User: The target is an Ig-like domain of mouse immunoglobulin superfamily DCC subclass member 4: PAISQAPEALSRTRASTARFVCRASGEPRPALHWLHDGIPLRPNGRVKVQGGGGSLVITQIGLQDAGYYQCVAENSAGTACAAAPLA

The starting minibinder is: MLRFRLTVDGETFTYTDDDGRAIIFKPDGDLVLIMRARAKSEAEARREARRYLRRFLALRARFRQ

The predicted pose of the binder on its target:
């Protein structure tokens, strides 16, 4: 698979909202999932994955949300990744 | 700055740690993992890298099965 649209670096103030977008292409159509600082992202009331996996929204940003967000596209043919920081 | 190679589950990776950023990539340069660096020594970095890589590889295997 290939990343056709990589997430962009973001800088946000406390309590604001960040949105990362990732799109991938490939056959079979790849599945997308997210990592935060190398750990699988755990959605909750503030951290949501939308758009079939390609949109990540983080609300009420606190210090614990800083770091690197990485989208991973996976299918039977392979793996592709792209990442961006939230500062 | 740390830079070393490691092997996990038969695959070889390179770990780099520079200016608070840790990156693990394949020999061909493809990104595998990126995170904020927290290790204070090479021994700690090797343990953390193996832990993160095993988790990543396990997830990858699920998508390939």
């Amino acid at each position: 698979p290939a990343i056709s649209q990589a997430p962009e670096a973001l800088s946000r103030t406390r309590a604001s909202t960040a949105r990362f977008v990732c799109r991938a292409s490939g056959e079979p159509r790849p599945a997308l999932h997210w990592l935060h600082d190398g750990i699988p992202l755990r959605p909750n009331g503030r951290v949501k994955v939308q758009g079939g996996g390609g949109s990540l929204v983080i609300t009420q940003i606190g210090l614990q949300d800083a770091g690197y967000y990485q989208c991973v596209a996976e299918n039977s043919a392979g793996t592709a990744c792209a990442a961006a920081p939230l500062a | 700055m740390l830079r070393f190679r490691l092997t996990v589950d038969g695959e070889t990776f390179t770990y780099t740690d520079d200016d608070g950023r840790a990156i693990i990539f394949k020999p061909d340069g493809d990104l595998v993992l990126i995170m904020r660096a927290r290790a204070k020594s090479e021994a700690e970095a090797r343990r953390e890298a193996r832990r993160y890589l095993r988790r990543f590889l396990a997830l990858r295997a699920r998508f390939r099965q």

Where do they meet?

Model: All structures and binding outcomes here are computed, not measured. The binder's fourth strand makes backbone hydrogen bonds to target Q70 and D37, beside Y68. Its helix lies across a surface that includes target H33, L35, P40, V72 and E74.

User: Round one mutates the binder with R36->T, F63->D and R64->Q. Strand residue R36 forms a salt bridge with target D37 and hydrogen-bonds to the A66 backbone. Helix residue F63 touches target A31, H33 and E74, and loop residue R64 reaches G78 and T79. What happens?

Model: The variant comes out far behind in the prediction, so the start remains the working design. T36 still hydrogen-bonds to target D37 but loses the salt bridge and the A66 bond. D63 bonds to target H33, and Q64 to E74. These polar links apparently cannot replace what is lost, though no single mutation can be blamed.

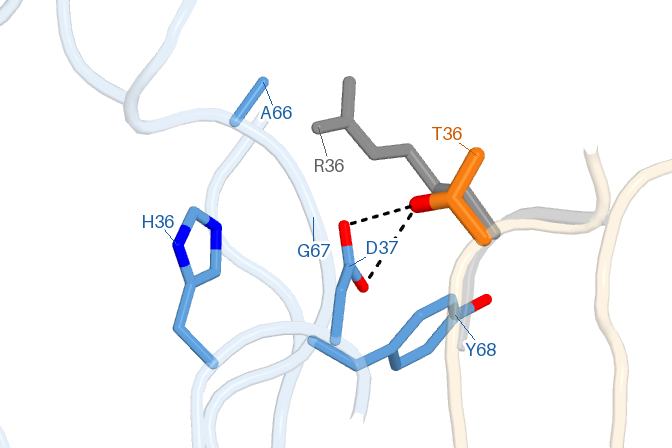
R36->T near target D37, A66 and Y68, with the old side chain gray, the new one orange and target residues blue. In every panel, a dashed line is a polar contact in that particular model; a bond that most other predictions lack is treated as absent in the text.

User: What about M35->F, on the fourth strand, where methionine rests against target D37?

Model: It is predicted to bind more tightly and joins the working design. F35 also touches target D37, while binder Y52 loses contact with I39. The contacts show no clear gain, but a rigid ring may fit this loop better than flexible methionine.

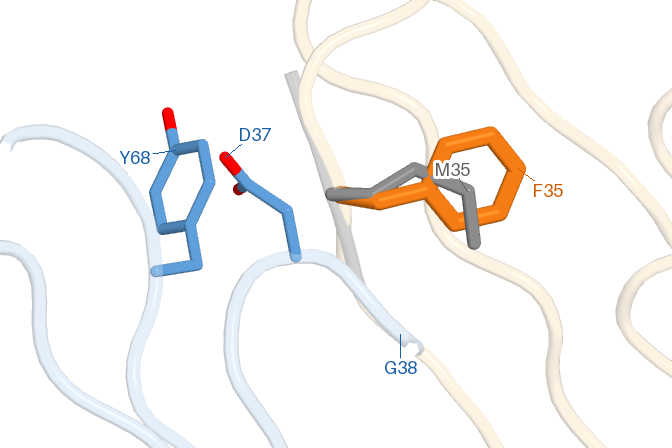
M35->F beside target D37, G38 and Y68.

User: Next is V32->A. This strand residue hydrogen-bonds to target Q70 through its backbone.

Model: Alanine comes out behind in the prediction, and valine stays. The backbone bond survives, though binder F56 loses touch with target V72. Alanine favors strands less than valine does, so it may support this edge less well.

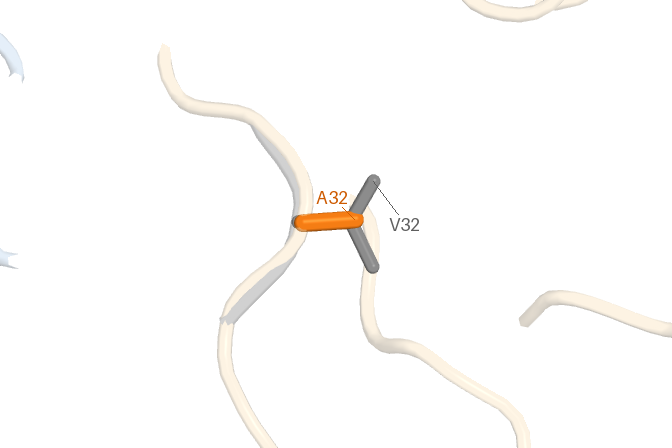
V32->A, with no target residue close enough to be drawn.

User: How do A22->V in the third strand, D28->N in a loop and E48->L in the helix fare? None of the old residues has a lasting contact with the target.

Model: Together they come out ahead in the prediction, and all are carried forward. The new residues also stay clear of the target, so contacts do not explain the gain. A steadier fold or the removal of negative charge could contribute.

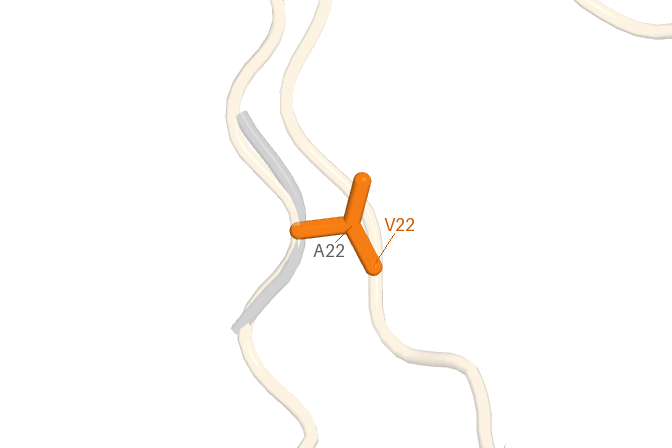
A22->V, with no target residue near enough to show.

User: This round combines R21->L, L33->I and R60->Q. On the strands, R21 leans on target Y68, and L33 grazes L35, G38 and Q70. Helix residue R60 touches target E74.

Model: The combination is predicted to bind much more weakly and is dropped. L21 still meets target Y68, I33 grazes G38 and Q70, and Q60 adds a hydrogen bond to T79. However, binder R36 loses its backbone bond to target D37 and its contact with Y68. The strand may have shifted, though the mutation responsible is unclear.

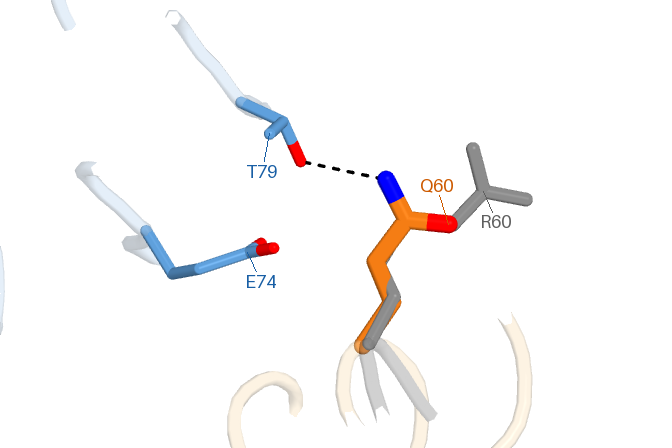
R60->Q near target E74 and T79.

User: And L59->W, where the helix leucine touches target H33?

Model: It comes out about level in the prediction, so leucine stays for this round. W59 spreads over target H33, L35, P40 and V72. Meanwhile, binder F56 loses target V72 and C81, and R36 loses its backbone bond to D37. The wider coverage may be offset by those losses.

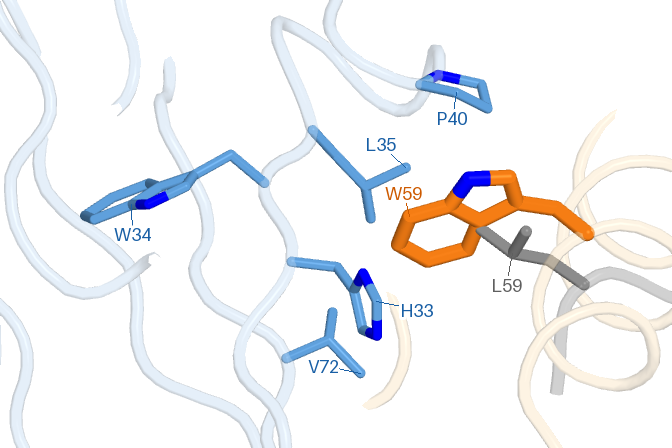
L59->W among target H33, L35, P40 and V72.

User: What does R36->F do? Arginine bonds to target D37 and A66 and lies against G67 and Y68.

Model: Predicted binding is weaker, so arginine is retained. F36 keeps only the contact with target Y68. A phenyl ring can rest against tyrosine but offers no charge or hydrogen-bond donor, which probably accounts for the decline.

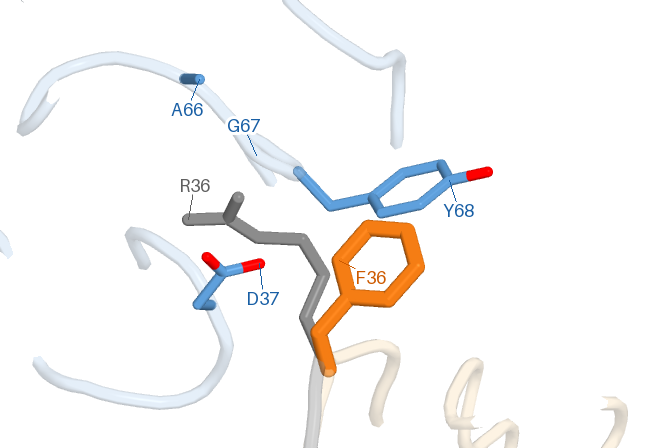
R36->F beside target D37, A66, G67 and Y68.

User: Now take L33->P, F35->L and F56->Y. L33 brushes target L35, G38 and Q70, binder F35 touches target D37, and helix residue F56 covers target L35, V72 and C81.

Model: This set falls far behind in the prediction and is discarded. The binder cannot be placed reliably, so its new contacts are unknown. Proline lacks a backbone NH and could distort the strand, while tyrosine could bring a hydroxyl into a nonpolar patch. Neither idea is tested separately.

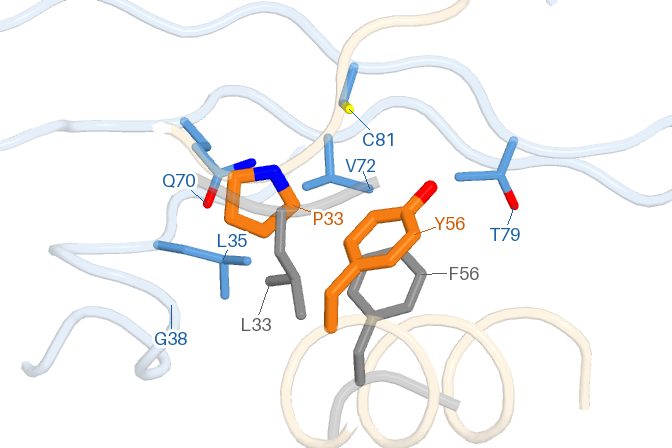
F56->Y and L33->P, with target L35, G38, Q70 and V72.

User: What about R21->Q, L33->Y and R36->E? R21 touches target Y68, L33 lightly meets L35, G38 and Q70, and R36 pairs with D37.

Model: Much weaker binding is predicted, and the working design stands. The modelled placement is too uncertain to read contacts from. Glutamate near target D37 would turn attraction into repulsion, a plausible cause, but the other mutations may matter too.

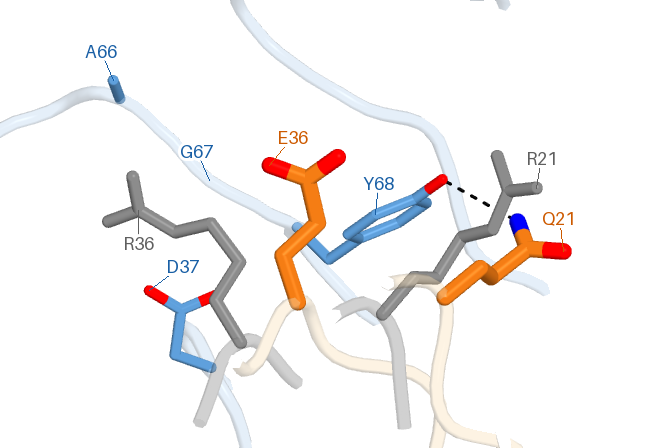
R36->E and R21->Q, with target D37, A66, G67 and Y68.

User: The next round has A39->P, L59->W and R60->S. Loop residue A39 makes no persistent target contact, L59 touches target H33, and R60 touches E74.

Model: This variant comes out ahead in the prediction and becomes the working design. W59 covers target H33, L35, P40 and V72, S60 only skims E74, and P39 stays off the target. Binder R64 now meets target E74 in a salt bridge. Since tryptophan alone makes no clear difference, the gain seems to need at least one companion. Serine may leave room for R64, or proline may stiffen its loop.

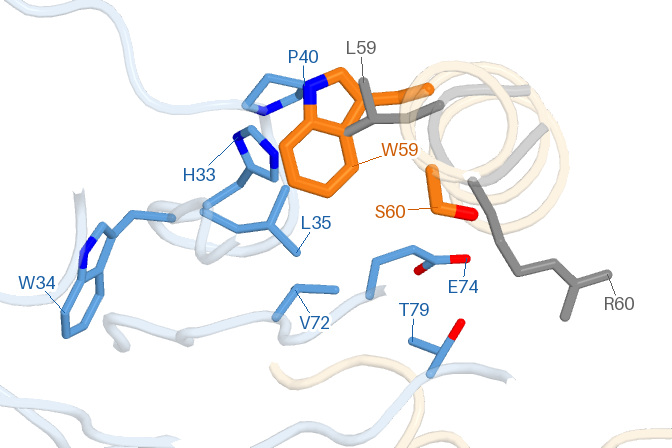
L59->W and R60->S, with target H33, L35, P40, V72 and E74.

User: How about L33->K? In the working design, this leucine rests against target G38.

Model: Lysine is predicted to bind far more weakly and is not kept. It touches target L35 and hydrogen-bonds to the G38 backbone, but binder F56 loses target L35 and V72, and R36 loses its close packing with A66. A charge here probably disturbs the nonpolar packing between the chains.

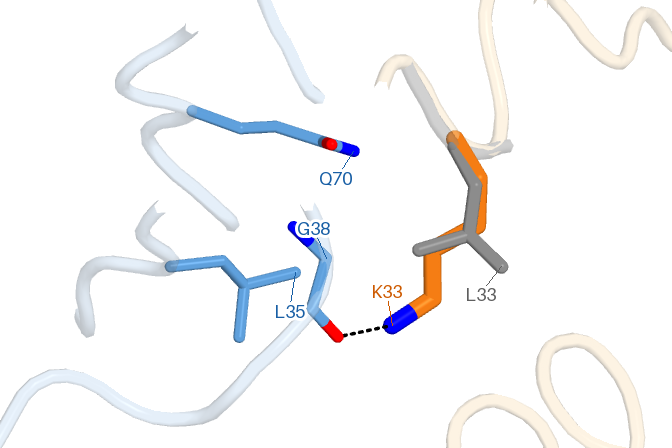
L33->K near target L35, G38 and Q70.

User: And R64->Y, replacing the arginine that pairs with target E74?

Model: The prediction puts it behind, so R64 remains. Y64 finds no stable contact with the target, and binder F56 loses V72. The missing salt bridge is the likeliest reason, since neutral tyrosine cannot supply it.

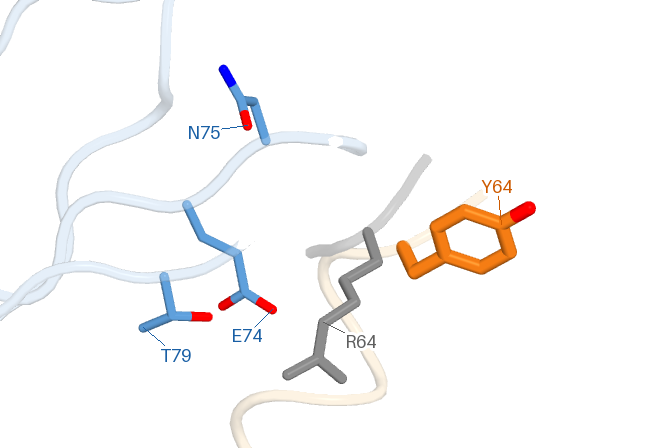
R64->Y near target E74, N75 and T79.

User: Consider L33->F, S60->V and F63->I. L33 touches target G38, S60 skims E74, and F63 lies against H33 and E74.

Model: They come out well behind in the prediction, by a large margin, and none is adopted. F33 and I63 keep their predecessors' partners, while V60 grazes target T79. Elsewhere, binder R36 loses its backbone bond to target D37, and L31 loses A82. A ring at binder position 33 might displace the strand, but the combination leaves that open.

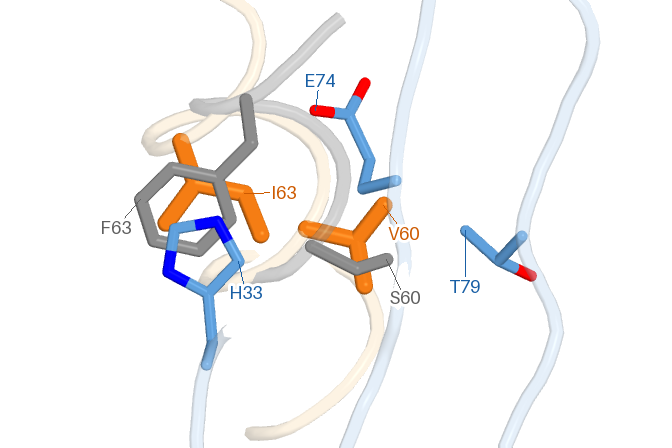
F63->I and S60->V, with target H33, E74 and T79.

User: What follows from W59->N, F63->L and R64->E? W59 covers target H33, L35, P40 and V72, F63 touches H33 and E74, and R64 pairs with E74.

Model: The variant is predicted to bind more weakly and is set aside. N59 only brushes target H33, L63 keeps E74, and E64 has no lasting partner. Losing both the broad ring and the salt bridge could explain it.

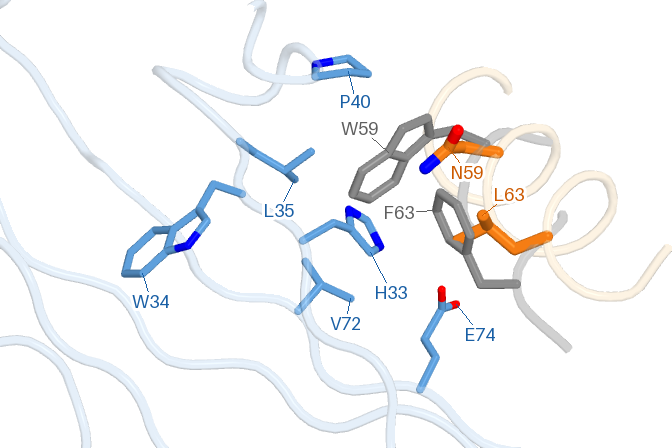
W59->N and F63->L, with target H33, L35, P40, V72 and E74.

User: Then there is R36->L, at the arginine that contacts target D37, A66, G67 and Y68.

Model: Leucine lands far behind in the prediction, and arginine stays. L36 keeps the backbone bond to target D37 and still touches G67 and Y68, but the salt bridge and A66 bond disappear. Every replacement tried here gives up arginine's charged tip, which suggests that packing alone is insufficient.

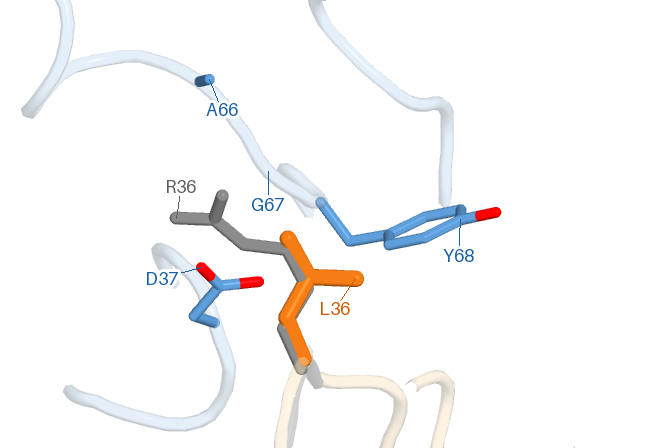
R36->L beside target D37, A66, G67 and Y68.

User: What about F63->L by itself? The ring touches target H33 and E74.

Model: Predicted binding is essentially unchanged, and F63 is kept. L63 retains target H33, while binder S60 gains a hydrogen bond to E74. A ring seems unnecessary here, which points toward the other mutations in the W59->N round. Binder F56 again loses target V72, so that loss need not be costly.

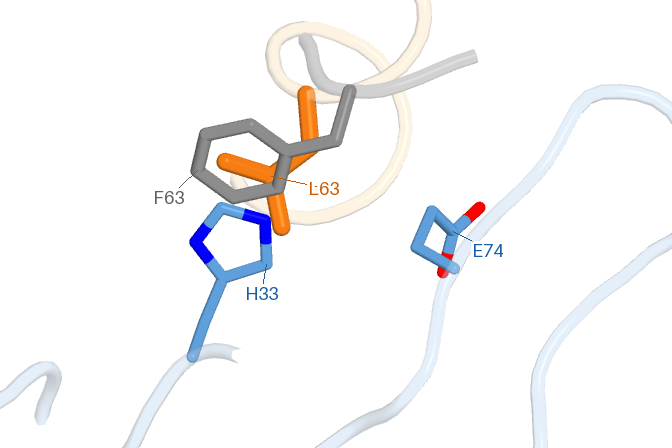
F63->L near target H33 and E74.

User: And V32->I, where valine's backbone bonds to target Q70?

Model: The two are about even in the prediction, so valine stays. I32 preserves the bond. Binder K26 and F56 gain contact with target T79, while L31 loses C81 and A82. Unlike alanine, isoleucine shares valine's branching next to the backbone, which may be what this strand needs.

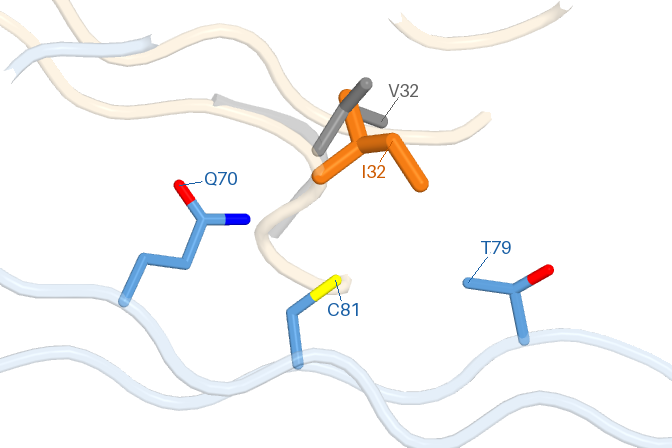
V32->I near target Q70, T79 and C81.

User: Which design is best overall?

Model: It carries A22->V, D28->N, M35->F, A39->P, E48->L, L59->W and R60->S. It is predicted to bind much more tightly than the start, with a confidently modelled interface: MLRFRLTVDGETFTYTDDDGRVIIFKPNGDLVLIFRARPKSEAEARRLARRYLRRFLAWSARFRQ

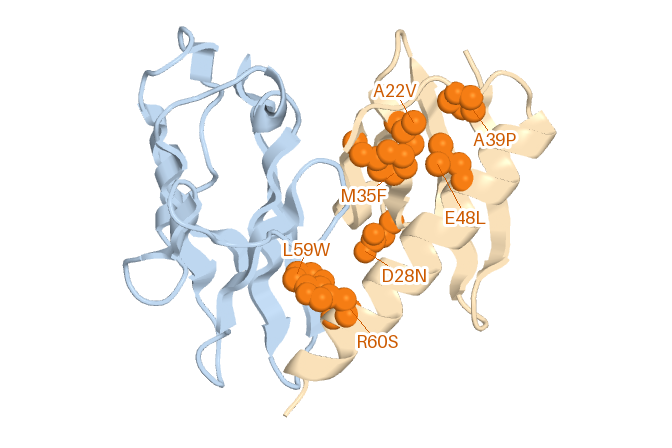
The final complex, with the target pale blue, the binder pale orange and side chains that differ from the start as orange spheres.

User: What does this target want from a binder?

Model: The predictions favor a strand whose backbone bonds to target Q70 through binder positions 32 and 34, with valine or isoleucine at 32 in preference to alanine. They favor arginine at binder 36 for target D37 and A66, and phenylalanine over methionine at 35. Leucine is the safest choice at binder 33: every variant changing it falls far behind, though only lysine is tested alone.

Along the helix, the favored design covers target H33, L35, P40 and V72 with binder F56 and W59, the tryptophan's gain appearing only alongside P39 and S60. Binder position 63 accepts phenylalanine or leucine, and arginine at 64 supplies a partner for target E74. The predictions argue against removing the positive charges facing target D37 and E74, or putting a charge at binder 33 beside the nonpolar patch.